Q: The target is a DUF541 domain-containing protein.

Target sequence: MKLQDALDMRGRLTVQRRNSASELVETIQVNNSIVLSGRDLVAKLFINEPIDPISHVAVGTGNAPVAAANAALASEVFRKAINPVDPSQHITTTDTDKRRVMITAELDFAEANAALTEAGLFNADTGGVMYNRVVFPPINKTADFKLTLIWEIIF

Starting minibinder: SNGLTEEEKREIIQELISKFPLIVPFISQVVGMVARSFREENGGKLTEEDKKKLAELFKELYEEQKAKLEKAIEEVLQ

Predicted starting complex, target first:
């Protein structure tokens, strides 16, 4: 292990496309970064409010580059409650003795049909605090498919 | 020992120490997501057993990260 790998936190978003028969037809992997890791953000969380947990994933069609000051998606089109987090299934250990936290959500056939280019984690169903944002090449969501968003944070 | 100058050792240790406070709020987020899920299963309330499980989870994750910090500092100081 490199000395600077200790206490590192990394994220990864996987998008799975499923057809009407629930068959997996495509998997797209996108790396991300943790927006919540700044000193100023930590100070605000400790001083000003109870920390509501991550509860929603949002998707959008904006493509502005990811920046540390991002507080929202560039063009949000849909927000979905995350699936329950079961520690026995969603908090696991990697082959390199790091912890993996898995956050999942599904966009159903009628939801978020657009050329999706961004996603983010939020602690509210509207507004709230954005934990993370990723930007990716367009993923065309149509009513012919469901998308499963699998957000892994490894630490 | 590990080929680092004393200044390089100090810089690496300061970097490690500066990261640790950022992990605690994240652990709280993880435990919070589990707590939310327990509440959804119990009509909005946490049982005493759930509270114990949440406290144990926090301690487990925190102590693992603290041990990683301690090991990394030991390796720099060799």
């Amino acid at each position: 292990m490199k000395l600077q790998d200790a206490l590192d936190m990394r994220g990864r978003l996987t998008v799975q496309r499923r057809n009407s028969a629930s068959e997996l037809v495509e998997t797209i992997q996108v790396n991300n970064s943790i927006v919540l890791s700044g000193r100023d953000l930590v100070a605000k969380l400790f001083i000003n409010e109870p920390i509501d947990p991550i509860s929603h994933v949002a998707v959008g069609t904006g493509n502005a580059p990811v920046a540390a000051a991002n507080a929202a998606l560039a063009s949000e089109v849909f927000r979905k409650a995350i699936n329950p987090v079961d520690p026995s299934q969603h908090i696991t250990t990697t082959d390199t003795d790091k912890r993996r936290v898995m956050i999942t959500a599904e966009l159903d056939f009628a939801e978020a049909n657009a050329a999706l280019t961004e996603a983010g984690l939020f602690n509210a169903d509207t507004g709230g605090v954005m934990y993370n944002r990723v930007v990716f090449p367009p993923i065309n969501k149509t009513a012919d498919f469901k998308l499963t968003l699998i957000w892994e944070i490894i630490f | 020992s590990n080929g680092l100058t004393e200044e390089e050792k100090r810089e690496i240790i300061q970097e490690l120490i500066s990261k640790f406070p950022l992990i605690v709020p994240f652990i709280s987020q993880v435990v919070g997501m589990v707590a939310r899920s327990f509440r959804e299963e119990n009509g909005g309330k946490l049982t005493e057993e759930d509270k114990k499980k949440l406290a144990e989870l926090f301690k487990e994750l925190y102590e693992e990260q603290k041990a990683k910090l301690e090991k990394a500092i030991e390796e720099v100081l060799q």

A: All structures and outcomes here are predictions of the interface, with no experiment behind them.

Q: What do the binder substitutions Q29R and E64L do together?

A: Q29, on helix 1, hydrogen-bonds to the target backbone at D52 and I54, while E64, on helix 2, forms a salt bridge with target R99. The pair is predicted to destabilize the complex strongly. No reliable pose emerges. Arginine may fit the backbone site poorly, and leucine cannot form a salt bridge, but their effects are not separated.

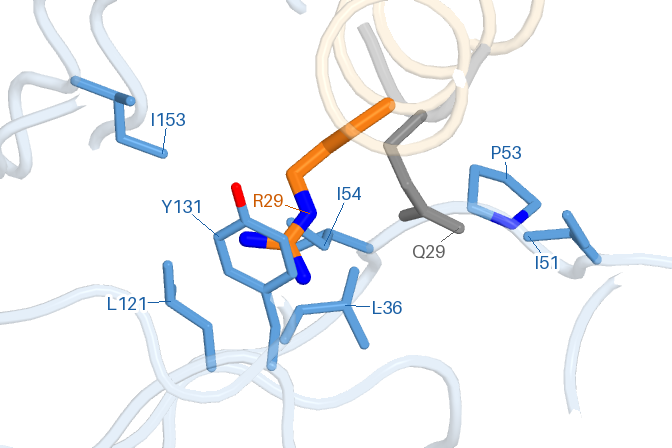
Q29R is overlaid on the parent's pose near target P53, I54 and Y131, with the old side chain gray, the new one orange and target residues blue. Each close-up shows one of several predicted models, with close polar atoms joined by dashes; a bond that most other predictions lack is treated as absent in the text.

Q: What about K68A with V76Y?

A: Both sit on helix 2, where K68 hydrogen-bonds to the backbone of target D97 and V76 rests against target L3. Severe destabilization is predicted, and the binder cannot be placed with confidence. The lost hydrogen bond, the bulky tyrosine or both could be responsible.

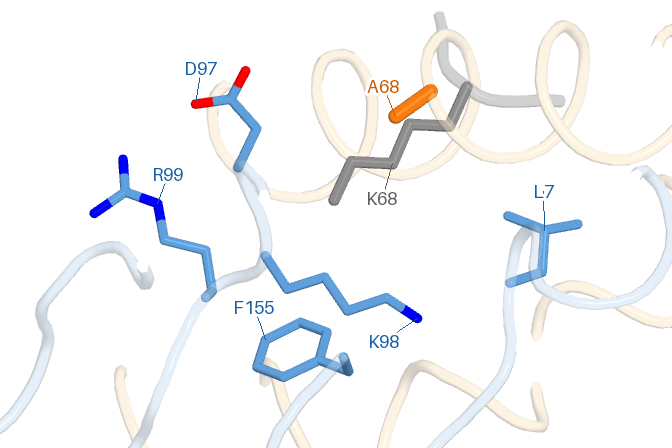
K68A is overlaid on the parent's pose near target D97, K98 and R99.

Q: How does F26M with R36A fare?

A: On helix 1, F26 nestles among target M9, I153 and F155, and R36 lies against target S55. This variant is predicted to destabilize the complex. The pose shifts: M26 meets target M9, R10, I34 and I153, A36 makes little contact, and binder K19 and L69 lose target L7. The aromatic ring may help seat the helix, though the loss of arginine could also matter.

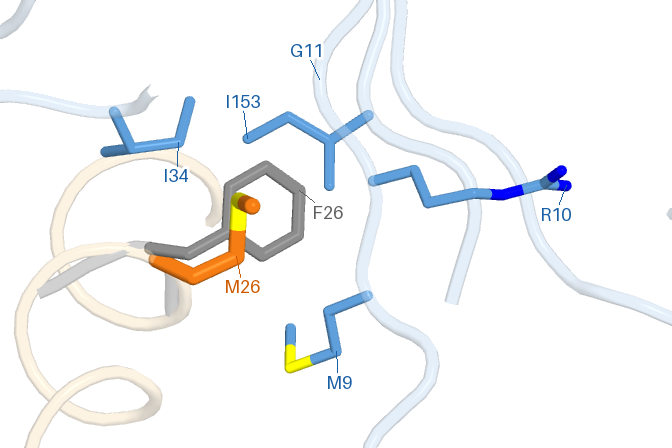
F26M is shown near target M9, R10, I34 and I153, with the parent overlaid on the new pose.

Q: And Q65T alone?

A: Q65, on helix 2, touches target F155. Threonine there is predicted to destabilize the complex greatly, leaving no dependable pose. In this parent, a shorter, branched side chain may fail to reach the ring or may suit the helix less well.

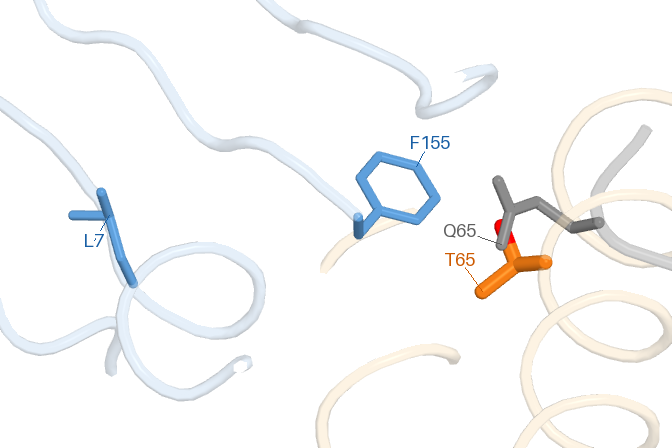
Q65T is shown beside target L7 and F155.

Q: What happens with E64Q?

A: E64 pairs with target R99. The prediction is a large destabilization, so the starting design remains the parent. There is no trustworthy pose to inspect, but glutamine keeps roughly the size of glutamate while removing its charge, which suggests that the charge matters.

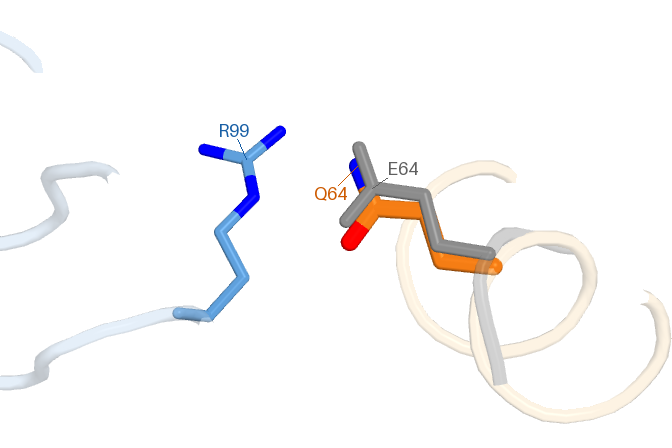
E64Q is overlaid on the parent's pose beside target R99.

Q: What comes of L22M with E56D?

A: L22, on helix 1, leans on target V42, while E56, on helix 2, has no consistent target contact. Together they are predicted to stabilize the complex, and this variant becomes the parent. M22 now lies against target G38, and D56 still has no steady partner. Flexible methionine may fit this surface better, but neither substitution is tested alone.

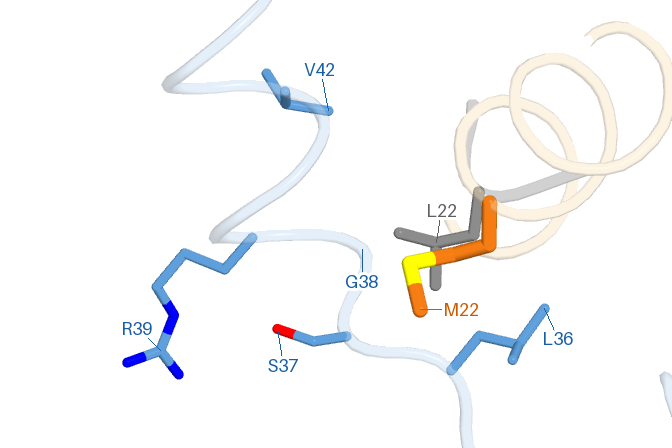
L22M is shown near target L36, G38 and V42.

Q: How about I12L?

A: I12, on helix 1, contacts target L3. Predicted stability is about the same, so the parent stays. L12 only grazes L3, and binder M22 and F38 lose their contacts with target G38 and P87, which suggests those contacts contribute little.

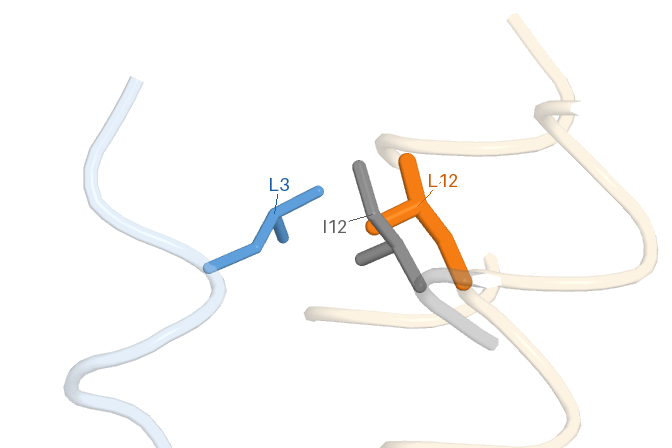
I12L is shown beside target L3.

Q: What do M22Q and K68N do?

A: In the parent, M22 touches target G38 and K68 bonds to the backbone of target D97. These substitutions are predicted to destabilize the complex sharply, with no credible pose. Asparagine may be too short to reach D97. Both variants that shorten K68 fare badly, but each carries a second substitution, so the cause is uncertain.

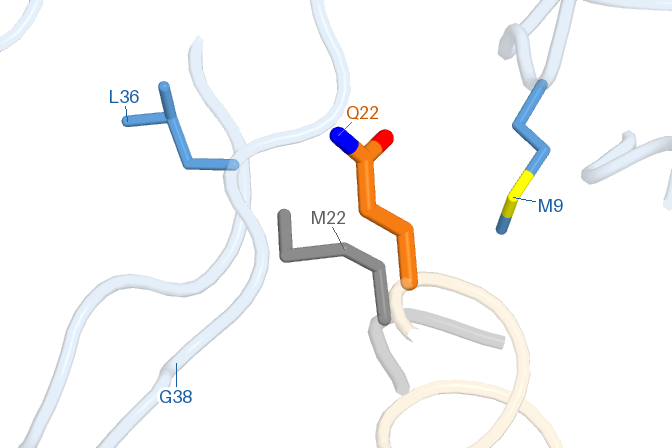
M22Q is shown near target M9, L36 and G38.

Q: And K19H with L69F?

A: Binder K19 and L69 both touch target L7, and K19 also forms a salt bridge with target D8. Destabilization is predicted, and the parent is kept. H19 merely brushes L7, F69 has no steady contact, and binder I23 loses L7 as well. Looser packing around L7 and the missing charge pair are both plausible causes.

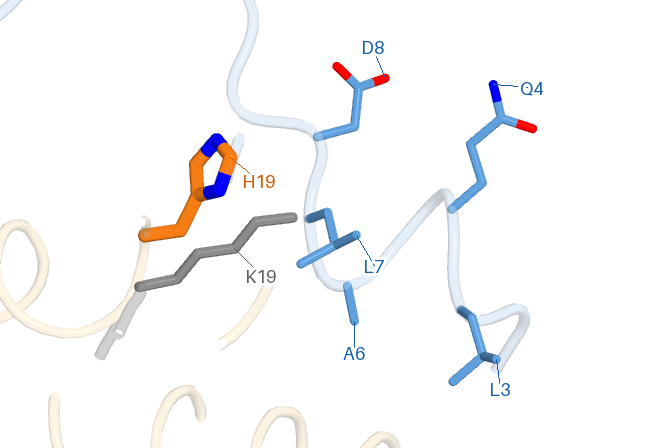
K19H is shown near target Q4, L7 and D8.

Q: What is the effect of L4Y with P25A?

A: L4 sits in a binder loop with no regular target contact, and P25, on helix 1, touches target L41. This variant is predicted to stabilize the complex and becomes the parent. Y4 reaches target L3, and A25 keeps L41. Binder F26 gains target V101, and R36 gains a hydrogen bond to the backbone of target I54. Tyrosine may add buried surface and alanine may regularize the helix, so either could explain the gain.

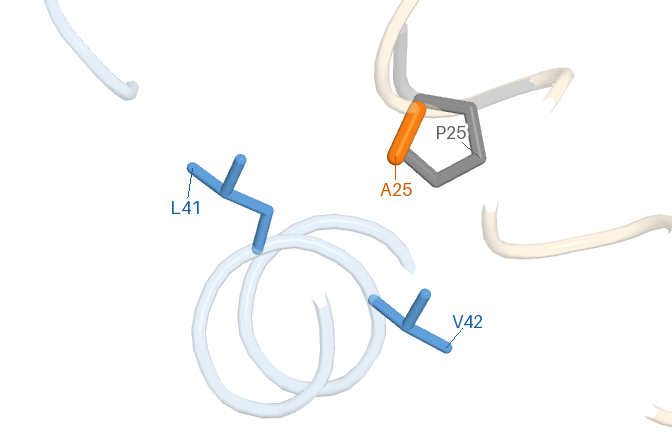
P25A is shown beside target L41 and V42.

Q: What does Q65T do in this parent?

A: Q65 still rests on target F155. This time predicted stability hardly changes, and the substitution is not kept. T65 only skims target L7 and F155, while binder E15 and L16 pick up target Q4. The substitutions acquired since the start may make the interface less dependent on Q65: the same change can behave differently in different parents.

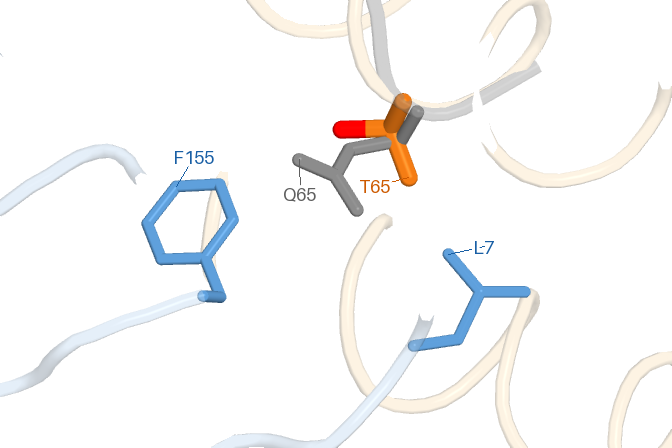
Q65T is shown with target L7 and F155.

Q: How does A25L fare?

A: A25 contacts target L41. Leucine is predicted to leave the complex about as stable, so alanine stays. L25 also contacts L41, while binder M22 gains target L36 and Q29 gains a hydrogen bond to target Y131. Extra bulk seems tolerated here without a net benefit.

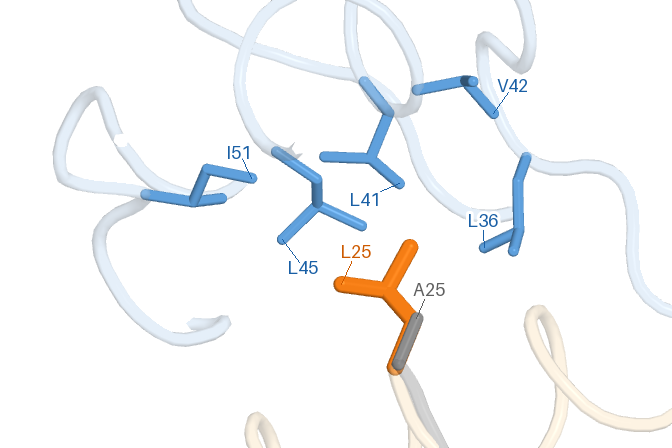
A25L is shown near target L41, V42 and L45.

Q: What about I23L with Q29M?

A: I23, on helix 1, touches target L7 and F155. Q29 lies against target L41, P53 and Y131 and bonds to the backbone of D52 and I54. The predicted effect is neutral, and neither is carried forward. L23 keeps both contacts and adds target M9, while M29 sits against P53, I54 and Y131. Added nonpolar contact may offset the lost hydrogen bonds.

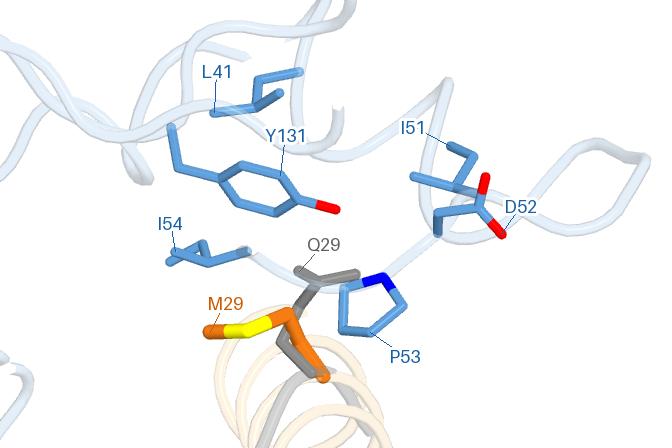
Q29M is shown near target D52, P53, I54 and Y131.

Q: And P21R?

A: P21, on helix 1, touches target V42. Arginine is predicted to stabilize the complex, making this variant the parent. R21 has no steady target partner, so its own contacts do not explain the gain. Elsewhere, binder I23 gains target M9 and Q29 bonds to target Y131. Removing a proline may let the helix settle more favorably.

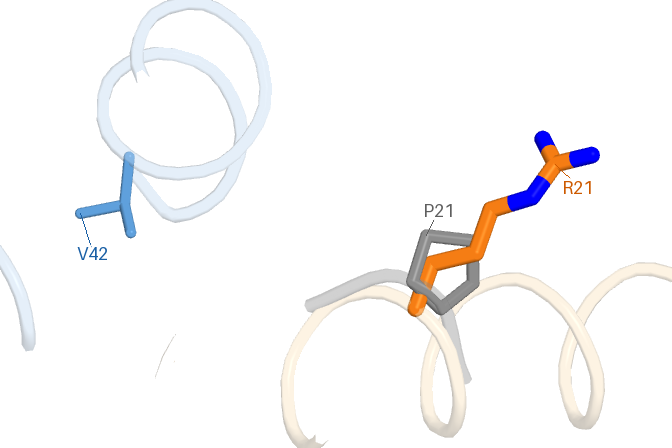
P21R is shown beside target V42.

Q: What happens with K68R?

A: K68 donates a hydrogen bond to the backbone of target D97. The complex is predicted to be neither stabilized nor destabilized appreciably, and lysine stays. R68 keeps that bond and adds one to the backbone of target F155, so either long, basic side chain appears to serve.

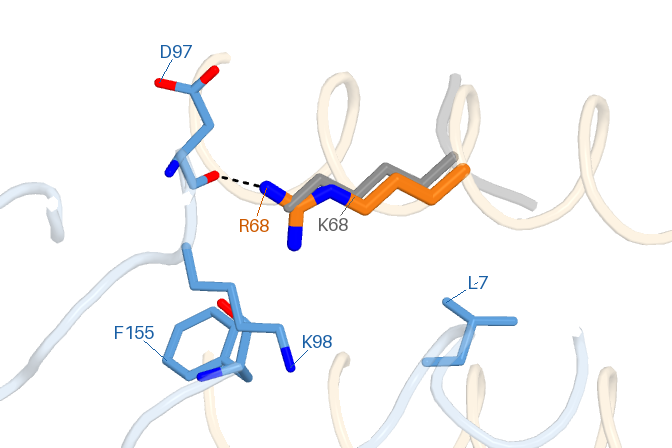
K68R is shown near target D97, K98 and F155.

Q: What does L69W do?

A: L69, on helix 2, lies against target L7. Little change in stability is predicted, so the parent stands. W69 keeps L7, while binder L16 loses it and Q29 loses its bond to target Y131. The larger ring seems to fit without offering an advantage.

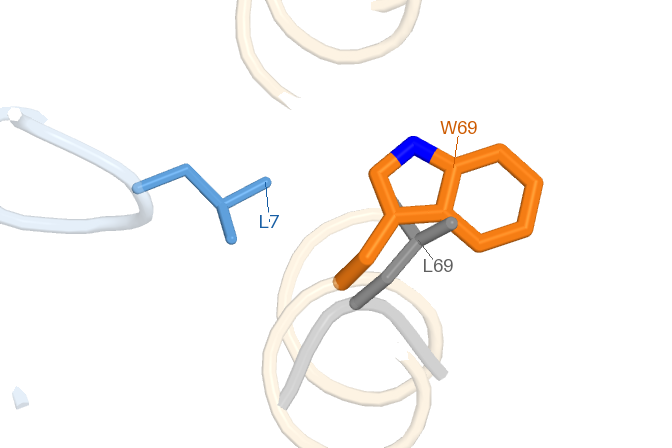
L69W is shown beside target L7.

Q: Which design is best overall?

A: It carries L4Y, P21R, L22M, P25A and E56D, which together are predicted to stabilize the complex greatly relative to the start.

Final sequence: SNGYTEEEKREIIQELISKFRMIVAFISQVVGMVARSFREENGGKLTEEDKKKLADLFKELYEEQKAKLEKAIEEVLQ

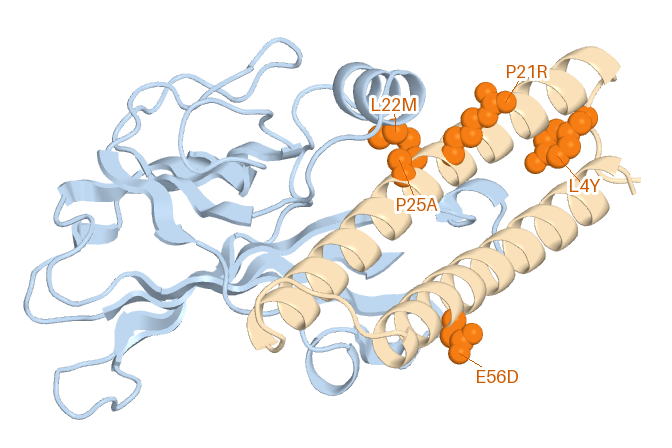
The whole final complex is shown with the target pale blue, the binder pale orange and side chains that differ from the start as orange spheres.

Q: What does this target want from a binder?

A: The predictions favor a nonpolar face on helix 1. Binder I23 and F26 cover the patch around target M9 and F155, V30 meets target I91 and V101, and M33 meets target I54, V85 and I103. Binder L16, F20 and L69 gather around target L7.

Polar contacts border this face. The clearest preference is an acidic residue at binder position 64, facing target R99. The predictions also favor lysine or arginine at 68 for the target's D97 backbone, and probably lysine at 19 for target D8. At 29, glutamine bonds to the target backbone, though methionine is tolerated alongside I23L. Glutamine is the safer choice at 65. Replacing the helix 1 prolines accompanies predicted gains, as do tyrosine at 4 and methionine at 22, but only P21R is isolated.

The predictions argue against neutralizing binder E64 and, less certainly because the substitutions come in pairs, against shortening K68, removing the F26 ring or placing arginine at 29.